Designing an antibody against a TUDOR domain protein

The target is a hypervirulence associated TUDOR domain-containing protein from Saccharomonospora xinjiangensis, or possibly one domain of it. The site spans several strands and neighbouring loops and is rich in charged residues.

Target sequence: MTEFKKGDRVRWDAGNQSSVGTVEEKITSETRAAGRTVRASEEHPQYLVRSEKTGRTAVHHPDKLHKAD

The binder is an antibody Fv, with residues numbered sequentially along each of its chains, VH and VL.

Starting design: VH: QVQLQQSGTELMRPGASVKISCKAFGYTSTSGLMNWMKQRPGQGLDWIGYIITYSDYTTNNRKFKGKATLTVDRSSSTAYMELSSLTSEDSAVYYCARDDFASDAMAYWGQGTLVTVSA VL: DIVLTQSPTYLAVSLGQRATISCRASESVYEGGDDFLHWYQQKPGQPPKLLIYRASNLESGIPARFSGSGSRTDFTLTINPVETDDVATYYCQQFYDAPRTFGSGTKLEIK

A model of the two together, with the target as the first chain:
Amino acid sequence: MTEFKKGDRVRWDAGNQSSVGTVEEKITSETRAAGRTVRASEEHPQYLVRSEKTGRTAVHHPDKLHKAD
Amino acid sequence: QVQLQQSGTELMRPGASVKISCKAFGYTSTSGLMNWMKQRPGQGLDWIGYIITYSDYTTNNRKFKGKATLTVDRSSSTAYMELSSLTSEDSAVYYCARDDFASDAMAYWGQGTLVTVSA
Amino acid sequence: DIVLTQSPTYLAVSLGQRATISCRASESVYEGGDDFLHWYQQKPGQPPKLLIYRASNLESGIPARFSGSGSRTDFTLTINPVETDDVATYYCQQFYDAPRTFGSGTKLEIK
């Protein structure tokens, strides 16, 4: 199981582009984030990430995130 | 609920540098991005840049490249902006503002810091 | 850079009437079902205050007489009815792309 912590640098794909950013929160319950309702649980957590280039947030499942150097 | 308190008025001479602080109080755990803005008297707002406080990643508007340096001290919950090589063009009110992660809008603003540069 | 053009620069409105402020972006700020365009109010000697986020969402604590509409490049802030507390300068701001940019502002006055 891949786990991330606040401050980890990560990369992910967004549409046809790759993004790099920072993990800001682990989401384990229903919450408002990144302009939408995120339905996560402790069993199926999701991660709030912030893009370096735009400063916009996104929420992704852990399998979509990869550690970056 | 979140309050940002900036350092006080700065009276500066051309060629000097100044470092403005922005300290966060209260609930600050929802966002890791601090913005800085410049506003000349009677004028609009210019975005200087932001810092991602958890990673120290910064990006600046190219208009302020080499002028403004953004840093954070996580232990004191304080963000800093240093303005170098001051000229009269740098005389303005400077604001810090933090995003809310649900909206990605600048929901929390400091009170502003007046910087005056005169010969 | 995305340029935000506000109109009018100055707006005088009678108490109780509707004020309409326009913001036009030089390129679309729409992506993924959202418009990355925000509205702020600024009174003299104060920092800006967030009113509307993502084009049409009312910020908590802001009166319902403020509303936002539009998409992509054309956006509107509406104040209806206008009250004396609304005398201020209003800015649109985009967060679609860096650098973040603001409109030049619209100053609302009571006539």

All structures here are computed models, and every binding outcome is a prediction rather than a measurement. Each step mutates the template, meaning the best design so far.

Step 1. VH Tyr57 rests against target Glu52, and VL Phe36 against target Arg56. If we change VH tyrosine 57 to isoleucine and VL phenylalanine 36 to glycine, do we lose predicted affinity?

Result: Yes, predicted affinity falls sharply, and we keep the template. No reliable binding pose emerges. Losing aromatic cover for these long target side chains is a plausible cause, though either mutation could be responsible.

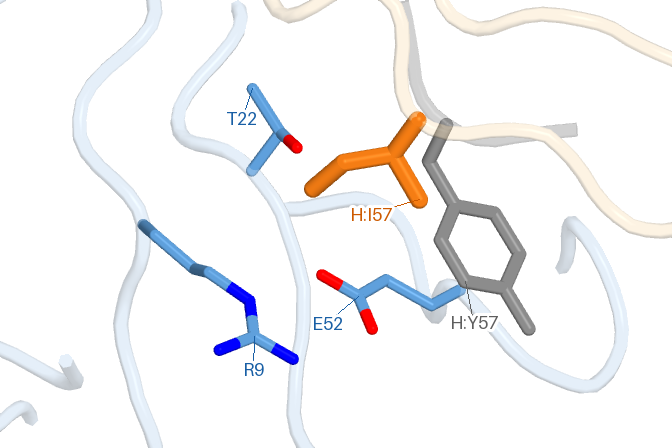
VH tyrosine 57 to isoleucine, with the old side chain gray, the new one orange, and target Arg9, Thr22 and Glu52 blue. In every panel, a dashed line is a polar contact in that particular model; the text counts only contacts that most of the models share.

Step 2. VH Tyr50 hydrogen-bonds to the target backbone at Glu52, Thr54 and Gly55 and leans on the last two, while VL Phe95 contacts target Arg56. How does changing VH tyrosine 50 to phenylalanine and VL phenylalanine 95 to glutamine affect modelled binding strength?

Result: Modelled binding strength decreases, so the template stays. VH Phe50 keeps the packing but loses the hydrogen bonds, while VL Gln95 still contacts target Arg56 and adds a backbone hydrogen bond to it. The missing hydroxyl is the likelier cost, although contacts also shift elsewhere.

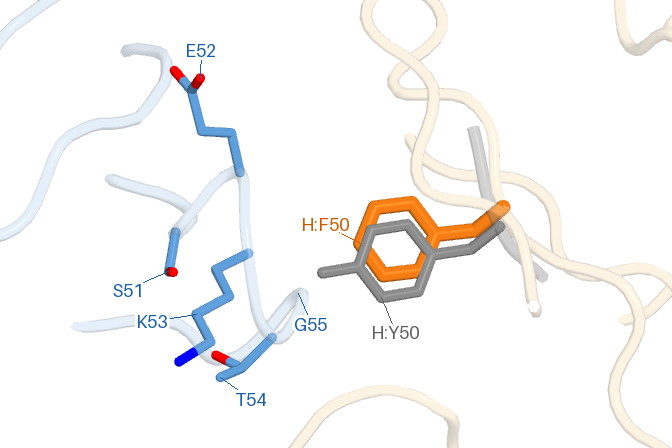
VH tyrosine 50 to phenylalanine, beside target Ser51 through Gly55.

Step 3. VH Leu33 lies against target Arg50 and Gly55, near the loop held by VH Tyr50. Does changing VH leucine 33 to isoleucine and VH tyrosine 50 to leucine bring stronger predicted binding than the template's?

Result: No, predicted binding weakens, and both are dropped. VH Ile33 keeps the same partners, but VH Leu50 hardly reaches the loop, and VH Phe101 loses its backbone bond to target Ala34. Tyrosine's reach and hydroxyl again appear useful.

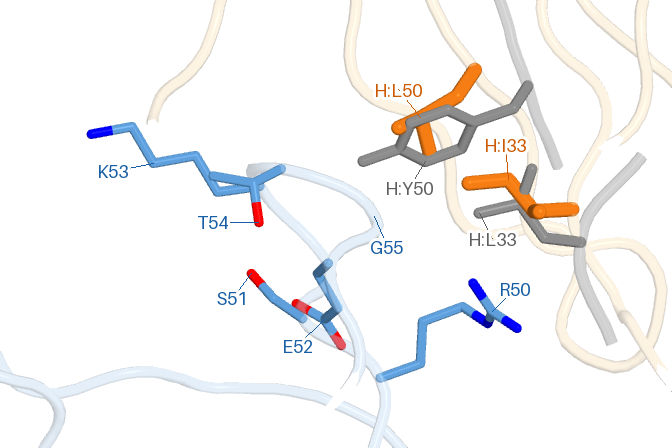
VH tyrosine 50 to leucine and leucine 33 to isoleucine, with target Arg50 through Gly55.

Step 4. VL Glu31 forms a salt bridge with target Arg56, and VL Arg100 grazes target Gly55. Is changing VL glutamate 31 to glutamine and VL arginine 100 to lysine expected to make the binder stickier?

Result: No, it is expected to be far less sticky, and the template stands. The model finds no dependable pose. Neutral glutamine cannot form the salt bridge, which may explain the loss, but the lysine could contribute.

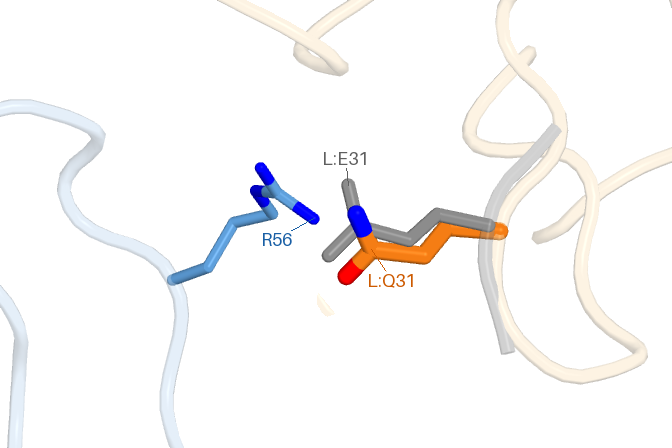
VL glutamate 31 to glutamine, overlaid on the template's pose beside target Arg56.

Step 5. VH Ser29 has no lasting target contact, whereas VH Ile52 nestles among target Thr22, Arg50 and Glu52. If we change VH serine 29 to asparagine and VH isoleucine 52 to tryptophan, do we lose computed affinity?

Result: Yes, computed affinity falls steeply, and neither is kept. VH Asn29 only brushes the target. VH Trp52 trades target Glu52 for Ser51, and VH Ser55 loses its hydrogen bond and packing with target Thr22. The bulky indole probably displaces this neighbour.

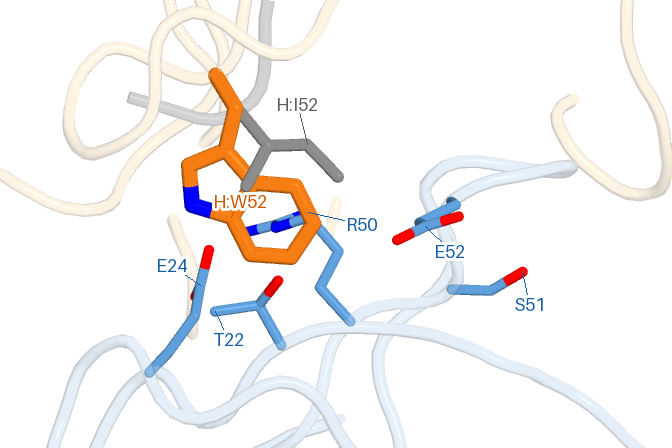
VH isoleucine 52 to tryptophan, near target Thr22, Arg50, Ser51 and Glu52.

Step 6. The backbone of VH Gly32 hydrogen-bonds to target Glu24. VH Asp104, in CDR-H3, pairs with target Arg50, touches Arg56 and hydrogen-bonds to Thr57. What do VH glycine 32 to aspartate and VH aspartate 104 to tyrosine do to predicted binding strength?

Result: Predicted strength decreases greatly, and we retain the template. With no trustworthy pose, we can only infer why: tyrosine removes a well-connected carboxylate, and the new aspartate may repel target Glu24.

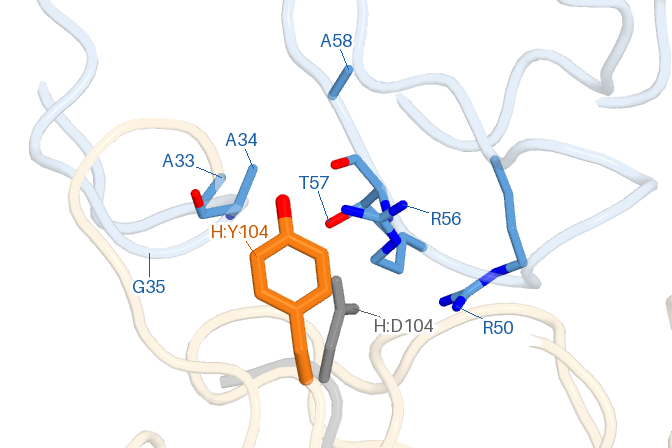
VH aspartate 104 to tyrosine, overlaid on the template's pose near target Arg50, Arg56 and Thr57.

Step 7. VH Leu33, in CDR-H1, touches target Arg50 and Gly55. Does VH leucine 33 to tyrosine give stronger modelled binding than the template?

Result: No, modelled binding becomes much weaker, so leucine stays. The complex has no convincing arrangement. This lone mutation suggests that the space suits a compact aliphatic side chain better than a long aromatic one.

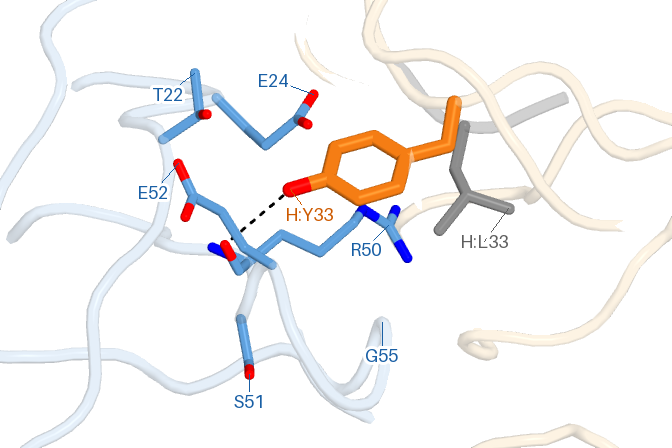
VH leucine 33 to tyrosine, near target Glu24, Arg50 and Gly55.

Step 8. In CDR-H2, VH Ile52 contacts target Thr22, Arg50 and Glu52, and VH Tyr54 lies along target Lys6. Are VH isoleucine 52 to leucine and VH tyrosine 54 to arginine predicted to make the binder stickier?

Result: No, it is predicted to be less sticky, and we discard both. VH Leu52 lets go of target Thr22. VH Arg54 touches target Lys6 and Gly7 but puts two positive charges close together. Lost packing and repulsion may both count.

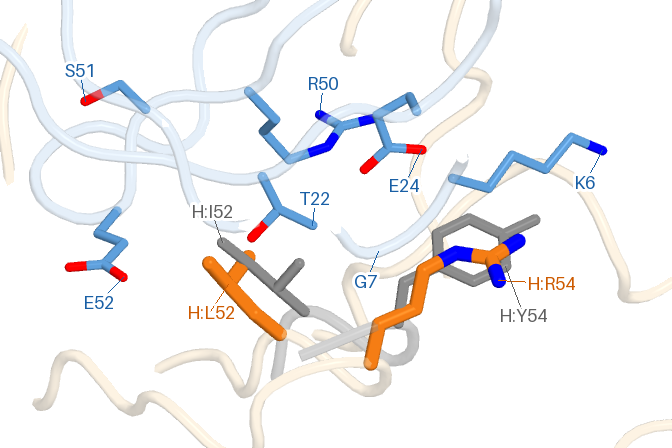
VH isoleucine 52 to leucine and tyrosine 54 to arginine, with target Lys6, Gly7, Thr22, Arg50 and Glu52.

Step 9. VH Tyr54 contacts target Lys6, while VL Arg100 just skims target Gly55. If we change VH tyrosine 54 to arginine and VL arginine 100 to glutamine, do we lose predicted affinity?

Result: Yes, predicted affinity falls, leaving the template unchanged. VL Gln100 makes no consistent target contact, and VH Arg54 again sits near target Lys6. The repeat supports charge repulsion as a cause, although neither step isolates it.

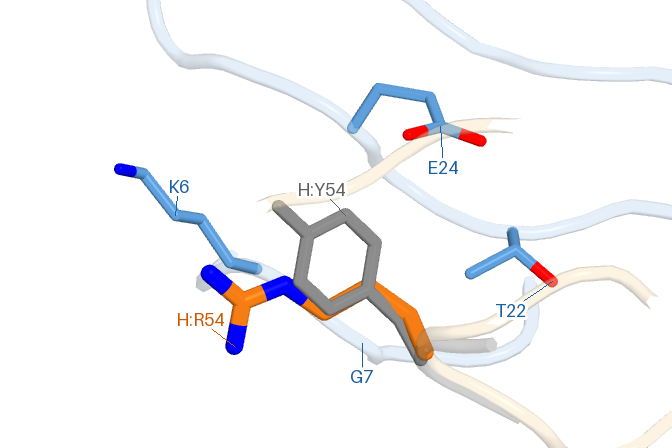
VH tyrosine 54 to arginine, with target Lys6, Gly7, Thr22 and Glu24.

Step 10. VH Ala102, in CDR-H3, touches target Arg32 and bonds backbone to backbone with target Gly35. What is the impact of VH alanine 102 to valine on computed binding strength?

Result: Computed strength increases, and this becomes the template. VH Val102 keeps both interactions, while VH Ile52 slips off target Thr22. The contacts do not explain the gain; valine's branched side chain may fit more snugly or steady the backbone.

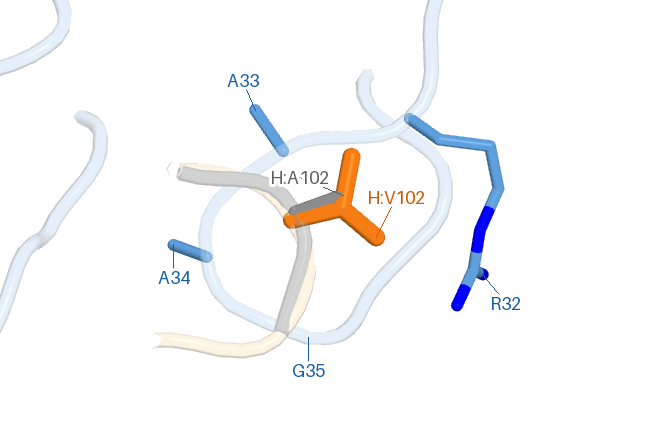
VH alanine 102 to valine, beside target Arg32 through Gly35.

Step 11. VH Asp99, also in CDR-H3, forms a salt bridge with target Arg50. Does VH aspartate 99 to phenylalanine bring stronger predicted binding than the new template's?

Result: No, predicted binding weakens drastically, and aspartate stays. No credible pose is found. Phenylalanine probably deprives target Arg50 of a countercharge while crowding its surroundings.

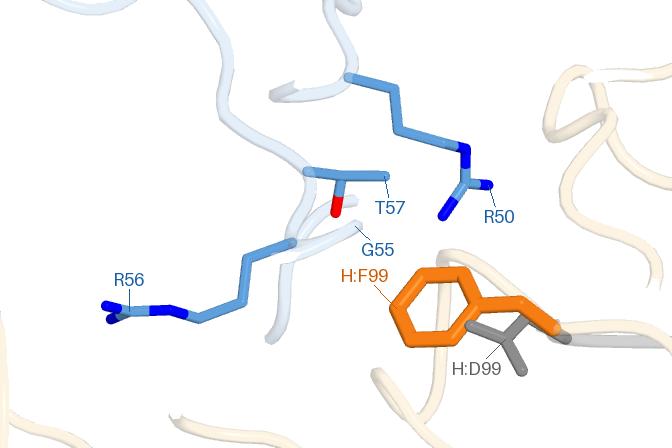
VH aspartate 99 to phenylalanine, overlaid on the template's pose near target Arg50 and Gly55 through Thr57.

Step 12. VH Tyr50 holds the target backbone at Glu52, Thr54 and Gly55, and VH Val102 meets target Arg32 and Gly35. Are VH tyrosine 50 to aspartate and VH valine 102 to leucine expected to make the binder stickier?

Result: No, it is expected to be much less sticky, and neither carries forward. The pose is uncertain. Aspartate is probably too short to replace tyrosine's bonds, though leucine's share cannot be separated.

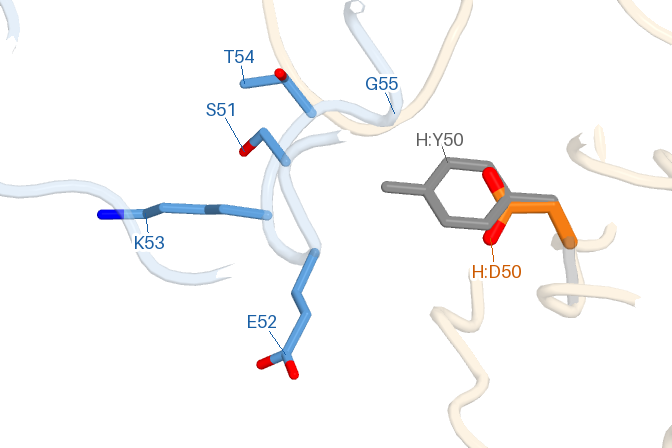
VH tyrosine 50 to aspartate, overlaid on the template's pose beside target Ser51 through Gly55.

Step 13. VH Ser31 hydrogen-bonds to target Arg50, and VL Phe95 flanks target Arg56. If we change VH serine 31 to tyrosine and VL phenylalanine 95 to aspartate, do we lose modelled affinity?

Result: Yes, modelled affinity drops a long way, and the template holds. The binder cannot be placed reliably. Tyrosine may be too large here, and aspartate, despite its complementary charge, may offer the arginine too little packing surface.

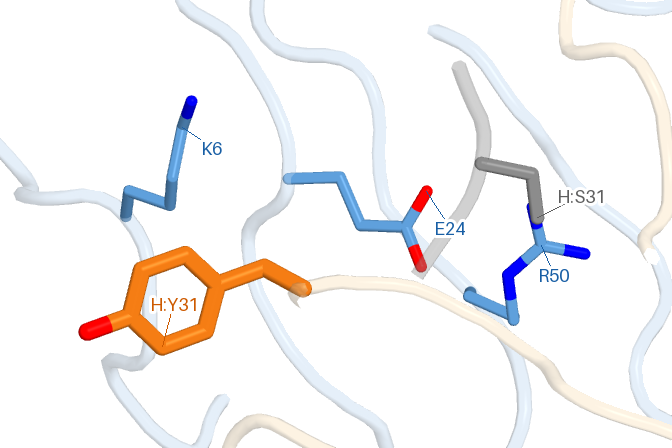
VH serine 31 to tyrosine, overlaid on the template's pose near target Lys6, Glu24 and Arg50.

Step 14. VH Tyr54 now contacts target Lys6 and Glu24, while VL Asp97 scarcely meets target Thr54. How do VH tyrosine 54 to leucine and VL aspartate 97 to serine affect predicted binding strength?

Result: Predicted strength increases, and both enter the template. VH Leu54 keeps the old partners and adds target Gly7 and Thr22, while VL Ser97 only grazes target Arg56. Broader packing without arginine's positive charge is a plausible reason, but the gain belongs to the pair.

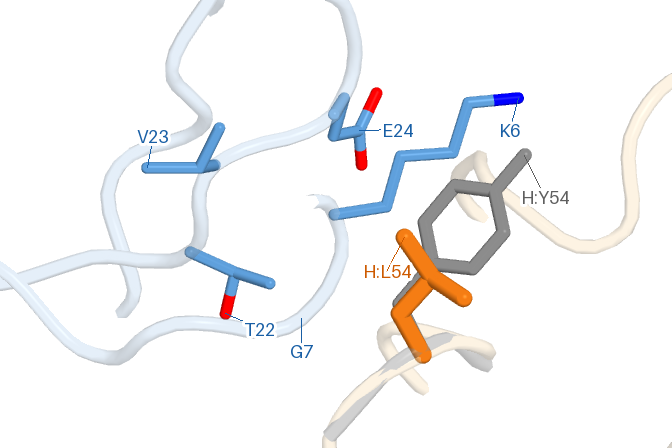
VH tyrosine 54 to leucine, with target Lys6, Gly7 and Thr22 through Glu24.

Step 15. VH Met34 has no persistent target contact. VH Phe101 sits against target Ala33 and Leu48, and its backbone bonds to target Ala34 and Thr57. Do VH methionine 34 to isoleucine and VH phenylalanine 101 to tyrosine give stronger computed binding than the template?

Result: Yes, computed binding is stronger, and the template takes both. VH Tyr101 keeps the packing and the bond to target Ala34 but not the one to Thr57, and VH Gly32 loses its bond to target Glu24. VH Ile34 stays off the interface. These contacts leave the gain unexplained.

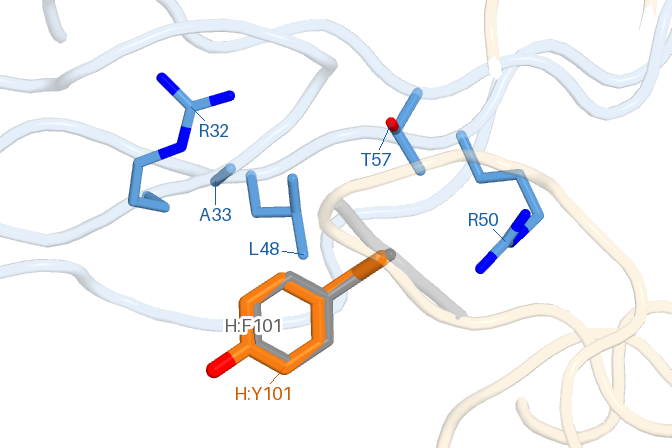
VH phenylalanine 101 to tyrosine, near target Ala33, Leu48 and Thr57.

Step 16. VH Leu33 contacts target Arg50 and Gly55, while VH Tyr101 covers target Ala33 and Leu48 and bonds to Ala34. Are VH leucine 33 to glutamate and VH tyrosine 101 to lysine predicted to make the binder stickier?

Result: No, it is predicted to be far less sticky, and we keep neither. No well-defined pose emerges. Both mutations put charges at packing positions, where shedding water is probably costly.

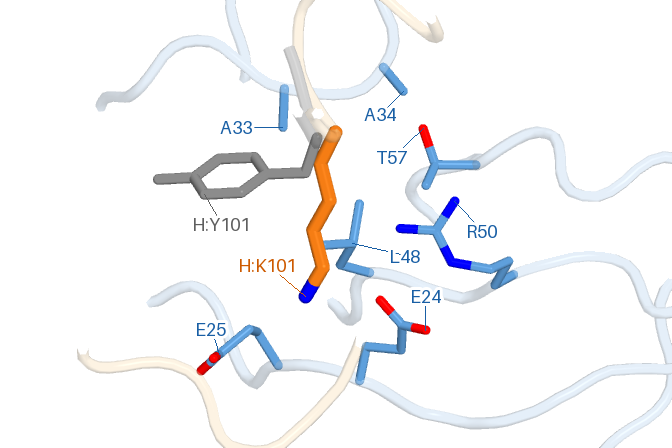
VH tyrosine 101 to lysine, overlaid on the template's pose near target Ala33, Ala34 and Leu48.

The best design combines steps 10, 14 and 15, carrying VH Ile34, Leu54, Tyr101 and Val102 with VL Ser97. It is predicted to bind far better than the start, through a confidently modelled interface.

Final design: VH: QVQLQQSGTELMRPGASVKISCKAFGYTSTSGLINWMKQRPGQGLDWIGYIITLSDYTTNNRKFKGKATLTVDRSSSTAYMELSSLTSEDSAVYYCARDDYVSDAMAYWGQGTLVTVSA VL: DIVLTQSPTYLAVSLGQRATISCRASESVYEGGDDFLHWYQQKPGQPPKLLIYRASNLESGIPARFSGSGSRTDFTLTINPVETDDVATYYCQQFYSAPRTFGSGTKLEIK

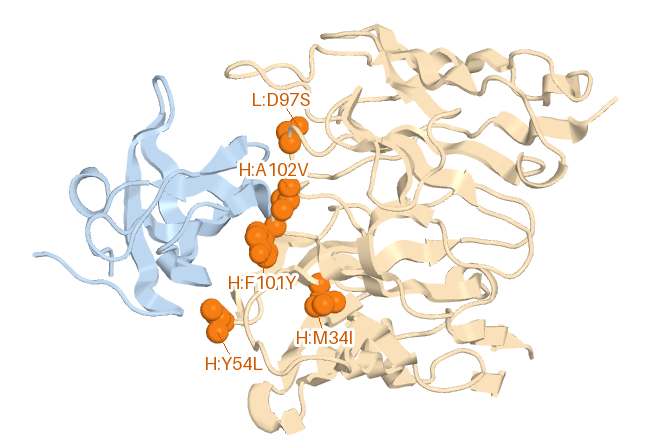
The final complex, with the target pale blue, the binder pale orange and side chains that differ from the start as orange spheres.

The predictions favor a binder that surrounds the target's Arg50 and Arg56 with both acidic partners and packing surface. Target Arg50 takes salt bridges from VH Asp99 and Asp104, with aliphatic VH Leu33 and Ile52 alongside. Target Arg56 pairs with VL Glu31 and rests against aromatic VL Phe36 and Phe95. Single mutations support VH Asp99 and Leu33; evidence for the others comes from pairs.

Around this core, the models favor tyrosine at VH 50 to hydrogen-bond to the target's loop backbone, leucine at VH 54 near target Lys6, an aromatic ring at VH 101 over target Ala33 and Leu48, and valine at VH 102 beside target Arg32. They argue against removing the salt-bridging acids, forcing large rings into VH 31, 33 or 52, placing positive charge near target Lys6, and swapping packing residues for charged ones, even when an opposite charge lies nearby.